Student: The target is a type I restriction enzyme HsdR N-terminal domain-containing protein from Ornithobacterium rhinotracheale, possibly a single domain of it. The site spans helix, strand and loop residues.

Target: MLTPEEWVRQHVLQFLVRSLNYRPESIGTEIPVKINGLPQRADCIVYQKAQPFILCECKKPEVKITQKTMNQILRYNQEICAPWIYLTNGIQHIVAQWHDGEIQFQPFLPENSI

Starting nanobody: QVQLQQSGGGLVQAGGSLRLSCAASGRSLRSATVGWFRQAPGKEREFVGGIDLLGTTITYADSVRGRFTISRDDAKATVYLQMNSLKPEDTAVYYCATPPILNNLRDLSEYQIWGQGTQVTVSS

Backbone model:
Amino acid sequence: MLTPEEWVRQHVLQFLVRSLNYRPESIGTEIPVKINGLPQRADCIVYQKAQPFILCECKKPEVKITQKTMNQILRYNQEICAPWIYLTNGIQHIVAQWHDGEIQFQPFLPENSI
Amino acid sequence: QVQLQQSGGGLVQAGGSLRLSCAASGRSLRSATVGWFRQAPGKEREFVGGIDLLGTTITYADSVRGRFTISRDDAKATVYLQMNSLKPEDTAVYYCATPPILNNLRDLSEYQIWGQGTQVTVSS
């Protein structure tokens, strides 16, 4: 039996592989990150050419996606520097391009071009 | 340039069924949030139902719940609206739209690209 958050994460992983054609071996899960010196874990990072490409954060469905949750993934990405971010609880979906702390909302994640 | 192509409308007797389809030129809908909307004569365009980019949330307006079904065909990358038990009040021009900029299914104002519209007429 999957927890609600793990259910969301599994659907995101299937989406990345099946719908966007990323290879499973290019996707890391539970990646260690230090935020303000404190250890944290990023849910999922898609790598492309051995670099972080998409940072995905999965919340359980009862957790609403707000500016606060958005600010949290942005703090993570200051360390990871993936050019794409995806924040979801399985009902709400926020996708954005990221460059040097600036974001631009997008409705799509990029498909694997390799 | 992405364009949405709709098909499947027409005239049907009350109690009948129709299936509408929506496909994008040049981009697959299998990775996109897609909404269905309708506009009856003299009325505002209203949400009918939608499917999110993951396919995990499929939502319907109360007036069509249990009668309409949305599905996405992975192979053809096409989104369908199956309309069963049609009533005269379902008569409208039906639109598919994609994508909402923040993936809010119900928010008509977020949708960037709209299909041309398909007339559905339900006679009594």

Tutor: Every structure and binding outcome here is predicted rather than measured. Numbering is sequential along each chain, with no antibody scheme.

Student: The first design is Arg30Asn/Leu53Tyr. In CDR1, Arg30 hydrogen-bonds to the target's Ser19 backbone; in CDR2, Leu53 touches target Phe15 and His93.

Tutor: Predicted binding is much weaker than the start's. No reliable pose emerges, so contacts cannot explain why.

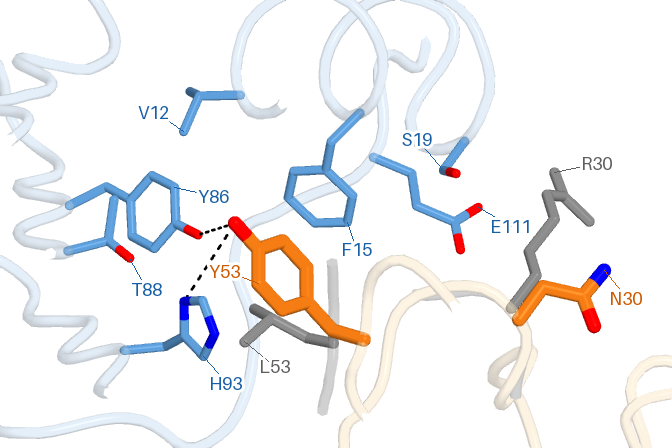
Arg30Asn/Leu53Tyr near target Phe15, Ser19 and His93, with old side chains gray, new ones orange and target residues blue. Throughout, dashed lines are the polar contacts of just the one model drawn; the text counts only contacts that most of the models share.

Student: What about Ile101Trp in CDR3? The isoleucine rests against target Phe105.

Tutor: It is predicted to weaken binding. Tryptophan reaches target Ile94 as well as Phe105, but may be too bulky to sit comfortably.

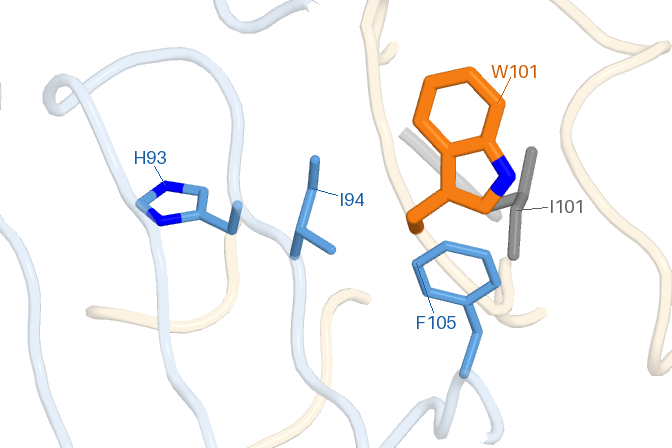
Ile101Trp, overlaid beside target Ile94 and Phe105.

Student: And Pro100Phe next door, where proline only grazes target Pro107?

Tutor: This design is predicted to bind more tightly and becomes the current lead. The ring lies against target Phe105 and Pro107, probably covering nonpolar surface that proline cannot reach.

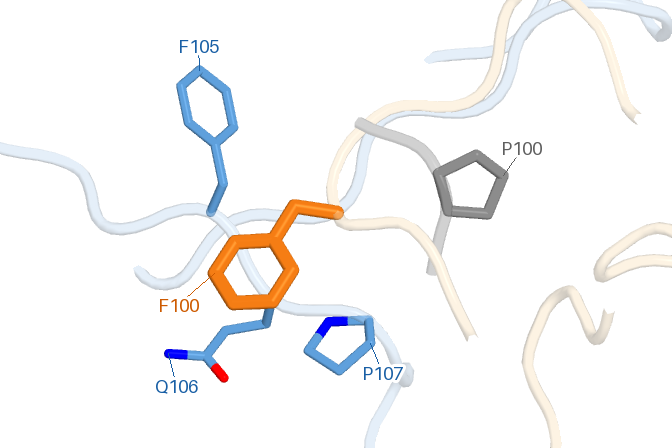
Pro100Phe, overlaid beside target Phe105 and Pro107.

Student: Leu29Ile/Leu53Trp? Leu29 has no consistent contact, while Leu53 meets target Phe15, Tyr86 and His93.

Tutor: The pair is computed to be very unfavorable. There is no dependable pose; tryptophan may crowd those target rings, but its effect is not isolated.

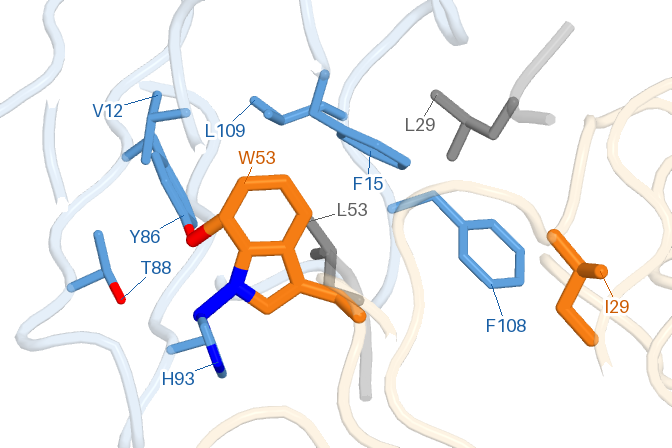
Leu29Ile/Leu53Trp near target Phe15, Tyr86, His93 and Phe108.

Student: Ile101Thr? In the current lead, the isoleucine touches target Ile94 and Phe105.

Tutor: Predicted binding is weaker. Threonine keeps both partners, but a smaller, more polar side chain probably suits that greasy patch less well.

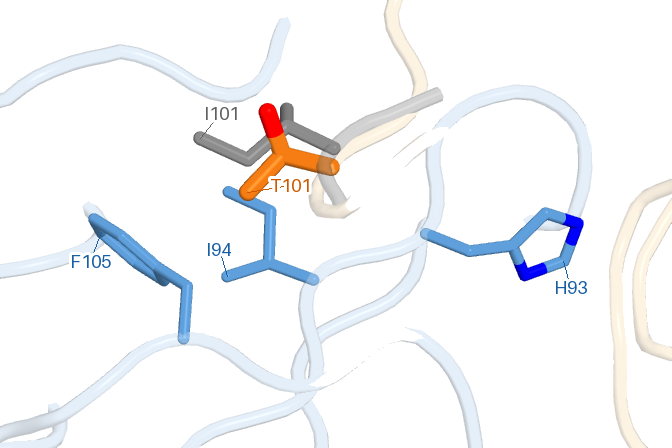
Ile101Thr beside target Ile94 and Phe105.

Student: Leu29Asp/Phe100Tyr changes that unengaged leucine and the ring lying on target Phe105 and Pro107.

Tutor: Together they are predicted to strengthen binding, and both carry forward. Tyr100 adds target Gln106, Asp29 just brushes target Glu111, and framework Asp74 gains a hydrogen bond to target Ser19. Tyrosine's wider contact may help, though neither substitution is tested alone.

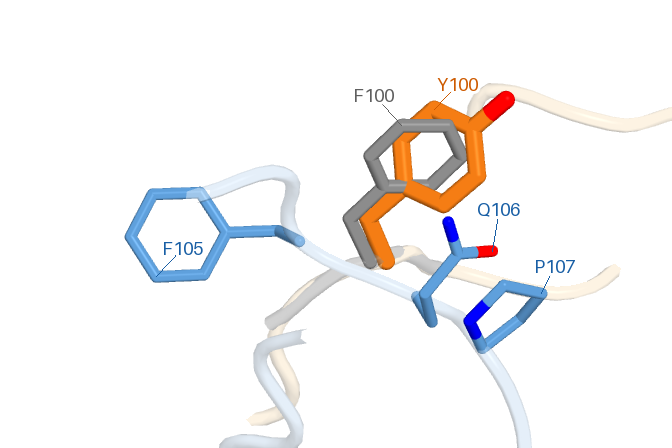
Phe100Tyr beside target Phe105, Gln106 and Pro107.

Student: Ser28His/Ile101Leu? Ser28 leans on target Phe108, and Ile101 on target Ile94 and Phe105.

Tutor: That design is predicted to bind much more weakly. His28 leaves Phe108 and only skims target residues 109 to 111, while Leu101 keeps the same partners. Histidine's bulk or leucine's different branching could be responsible.

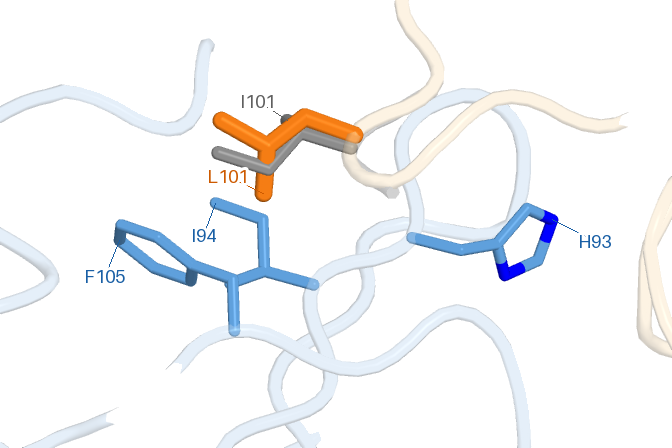
Ile101Leu beside target Ile94 and Phe105.

Student: Arg30Ile/Asn103Gln? Arg30 now touches target Phe108, Pro110 and Glu111 and hydrogen-bonds to the target's Leu109 backbone. Asn103 hydrogen-bonds to target Gln92.

Tutor: The pair is predicted to be very harmful. Ile30 retains only Phe108, and Gln103 touches Gln92 without the bond. Losing both hydrogen bonds is a plausible cause, with each one's share unknown.

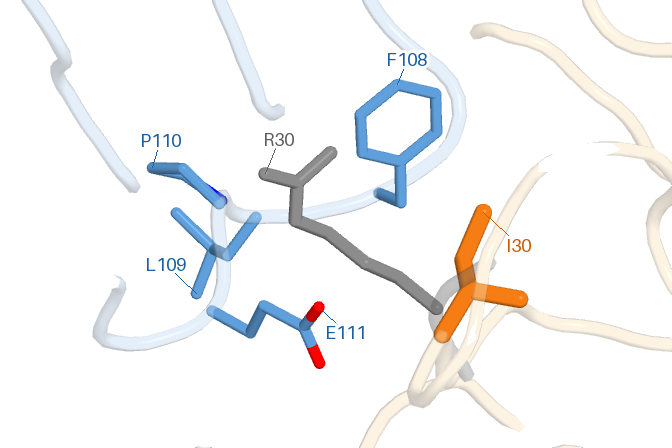
Arg30Ile beside target Phe108, Leu109, Pro110 and Glu111.

Student: Leu102Ile? This CDR3 leucine sits against target His93, and their backbones share a hydrogen bond.

Tutor: Predicted binding is far weaker. Both interactions survive, though binder Asn103 loses its packing against target Gln92. The contacts hardly explain so large a drop.

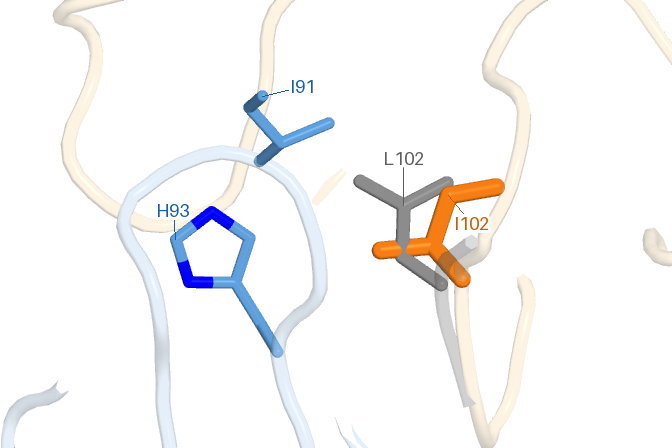
Leu102Ile beside target Ile91 and His93.

Student: Ala32Ile in CDR1? The alanine scarcely reaches target Pro107.

Tutor: It is computed to be favorable and joins the current lead. Ile32 settles against target Phe108, and framework Val2 gains contact with target Pro107. The larger hydrophobic side chain probably fills space beside this loop.

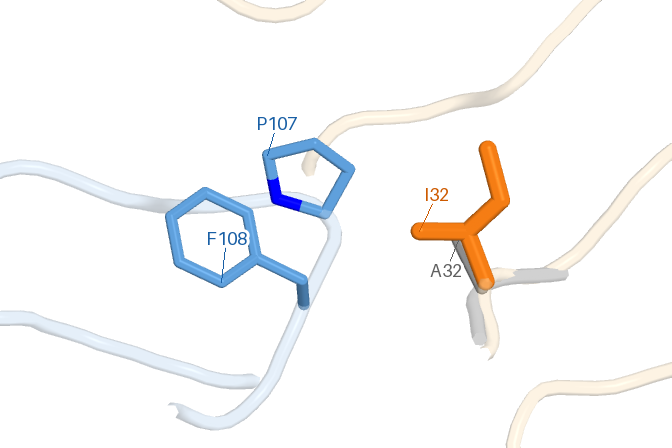
Ala32Ile beside target Pro107 and Phe108.

Student: Asp52Trp? This CDR2 aspartate touches target His93 and hydrogen-bonds to it.

Tutor: It is predicted to weaken binding greatly, leaving no trustworthy pose. Presumably a bulky indole cannot replace a small hydrogen-bond acceptor there.

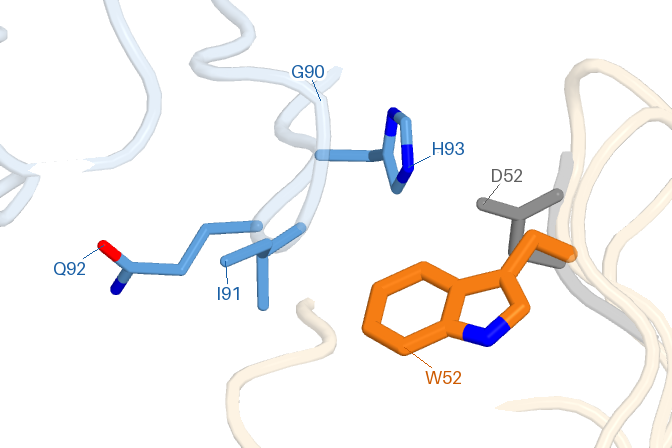
Asp52Trp near target Gln92 and His93.

Student: Leu53Phe alone, where leucine meets target Phe15, Tyr86 and His93?

Tutor: The design is predicted to bind more weakly. Phenylalanine adds target Val95, Phe108 and Leu109, but binder Asp52 loses its packing on His93. An aromatic ring may disturb the local fit, which would also agree with the tyrosine and tryptophan designs.

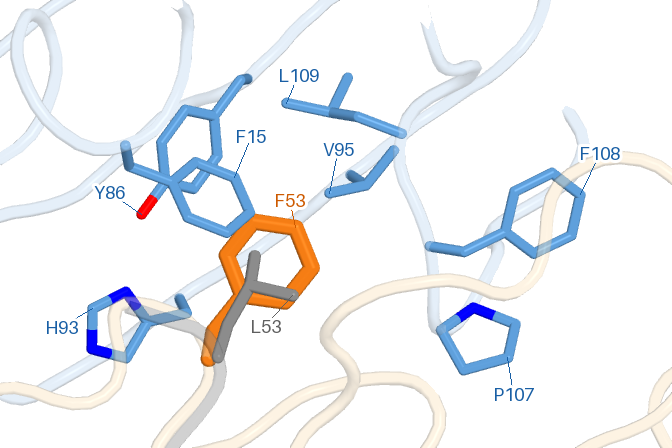
Leu53Phe among target Phe15, Tyr86, His93, Val95 and Phe108.

Student: Ser31Gly/Thr57Asp? Ser31 rests on target Phe15, and Thr57 grazes target Gly90.

Tutor: The pair is predicted to be harmless, with no clear gain, so the current lead stays. Gly31 only brushes Phe15 and Asp57 has no lasting contact, suggesting that both original side chains contribute little.

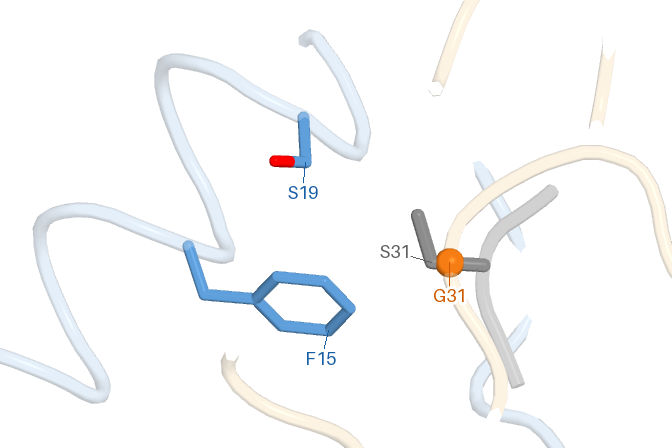
Ser31Gly near target Phe15 and Ser19.

Student: Thr98Gln in CDR3? The threonine lightly touches target Pro107.

Tutor: It is computed to be strongly unfavorable. Glutamine's contact is just as faint, while binder Val2 loses target Pro107 and binder Ser28 loses target Phe108. The longer side chain may displace its neighbors.

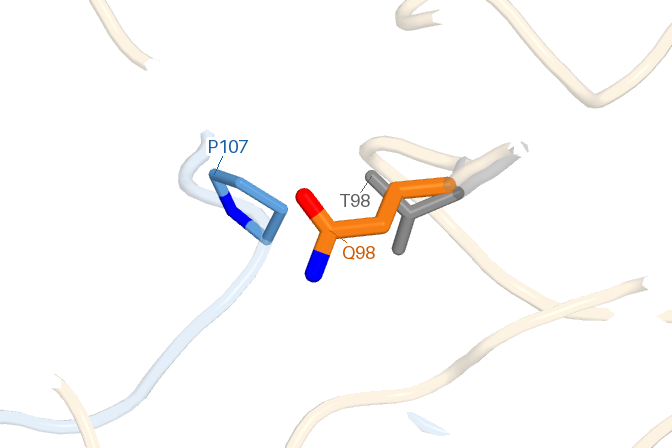
Thr98Gln near target Pro107.

Student: Ile32Val, at the contact with target Phe108?

Tutor: Predicted binding is about the same, and isoleucine stays. Valine touches target Pro107 and Phe108, so either branched hydrophobic residue seems sufficient.

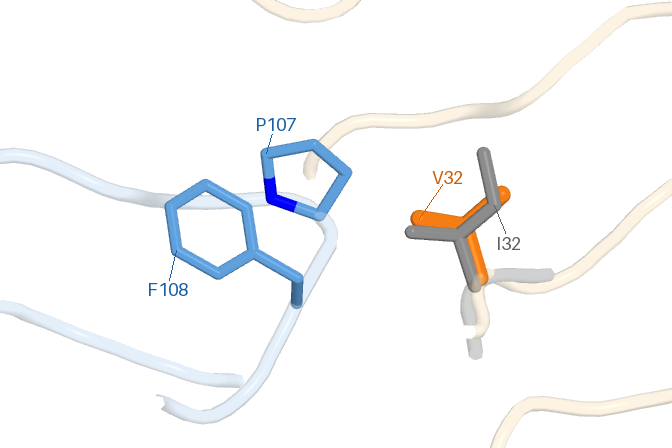
Ile32Val beside target Pro107 and Phe108.

Student: Leu54Thr/Ile101Glu? Leu54 nestles among target His11, Val12, Phe15, Tyr86 and His93; Ile101 meets target Ile94 and Phe105.

Tutor: They are predicted to be harmful together. Thr54 keeps only Phe15 and His93, and Glu101 brings a charge to the same nonpolar partners. Either could cost hydrophobic burial.

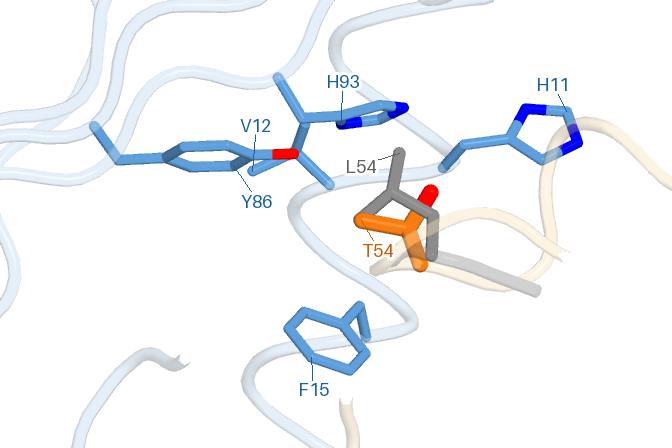
Leu54Thr among target His11, Val12, Phe15, Tyr86 and His93.

Student: Ser28Gly, where serine leans on target Phe108?

Tutor: Predicted binding is essentially unchanged, and serine stays. Glycine merely skims target Glu111, so that Phe108 contact appears dispensable.

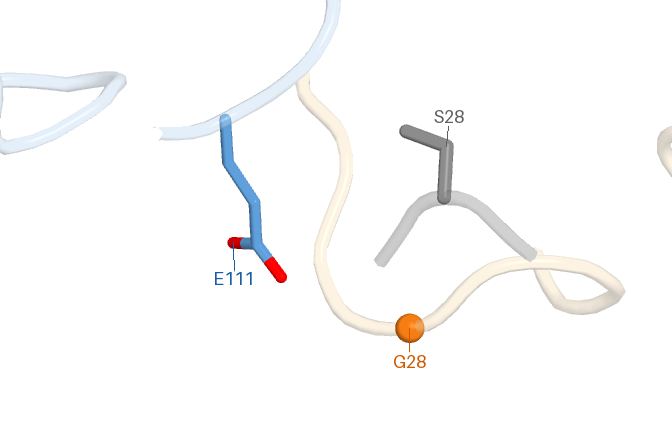
Ser28Gly, overlaid near target Glu111.

Student: Ile101Glu/Leu102Phe? Ile101 touches target Ile94 and Phe105, and Leu102 pairs with target His93.

Tutor: This design is predicted to bind far more weakly. Glu101 loses Ile94, while Phe102 keeps the backbone bond and adds target Ile91. Charge on a nonpolar patch and extra bulk may both contribute.

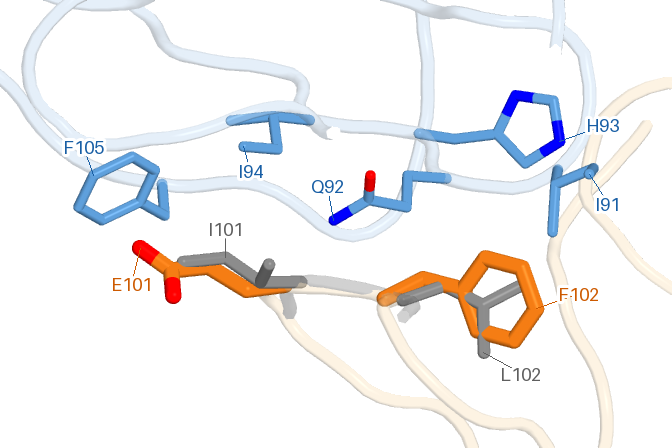
Ile101Glu/Leu102Phe beside target Ile91, His93, Ile94 and Phe105.

Student: Which design is best overall?

Tutor: The one carrying Leu29Asp/Ala32Ile/Pro100Tyr, with tyrosine reached by way of phenylalanine. It is predicted to bind much more tightly than the start, with a confidently modelled interface.

Its sequence: QVQLQQSGGGLVQAGGSLRLSCAASGRSDRSITVGWFRQAPGKEREFVGGIDLLGTTITYADSVRGRFTISRDDAKATVYLQMNSLKPEDTAVYYCATPYILNNLRDLSEYQIWGQGTQVTVSS

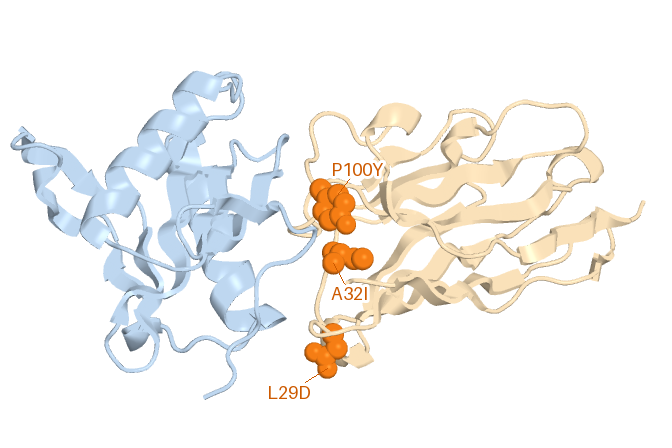
The final complex, with the target pale blue, the binder pale orange and side chains that differ from the start as orange spheres.

Student: So what does this target want from a binder?

Tutor: The predictions favor covering its hydrophobic surfaces with closely fitting side chains. That means an aromatic ring at binder position 100 against target Phe105 and Pro107, isoleucine at 101 against target Ile94 and Phe105, and isoleucine or valine at 32 against target Phe108. Leucines at 53 and 54 suit target Phe15, Tyr86 and His93.

They also favor keeping the hydrogen bonds from binder Asp52 and the Leu102 backbone to target His93. Binder Asn103, bonded to target Gln92, and Arg30, which finally bonds to target Ser19 and forms a salt bridge with Glu111, look worth keeping too, though only paired substitutions support that. Binder positions 28, 31 and 57 seem less demanding.

The predictions argue against aromatic bulk at 52 or 53, glutamine at 98, and polar or oversized residues at 101. At 102, even exchanging leucine for isoleucine is predicted to be very harmful.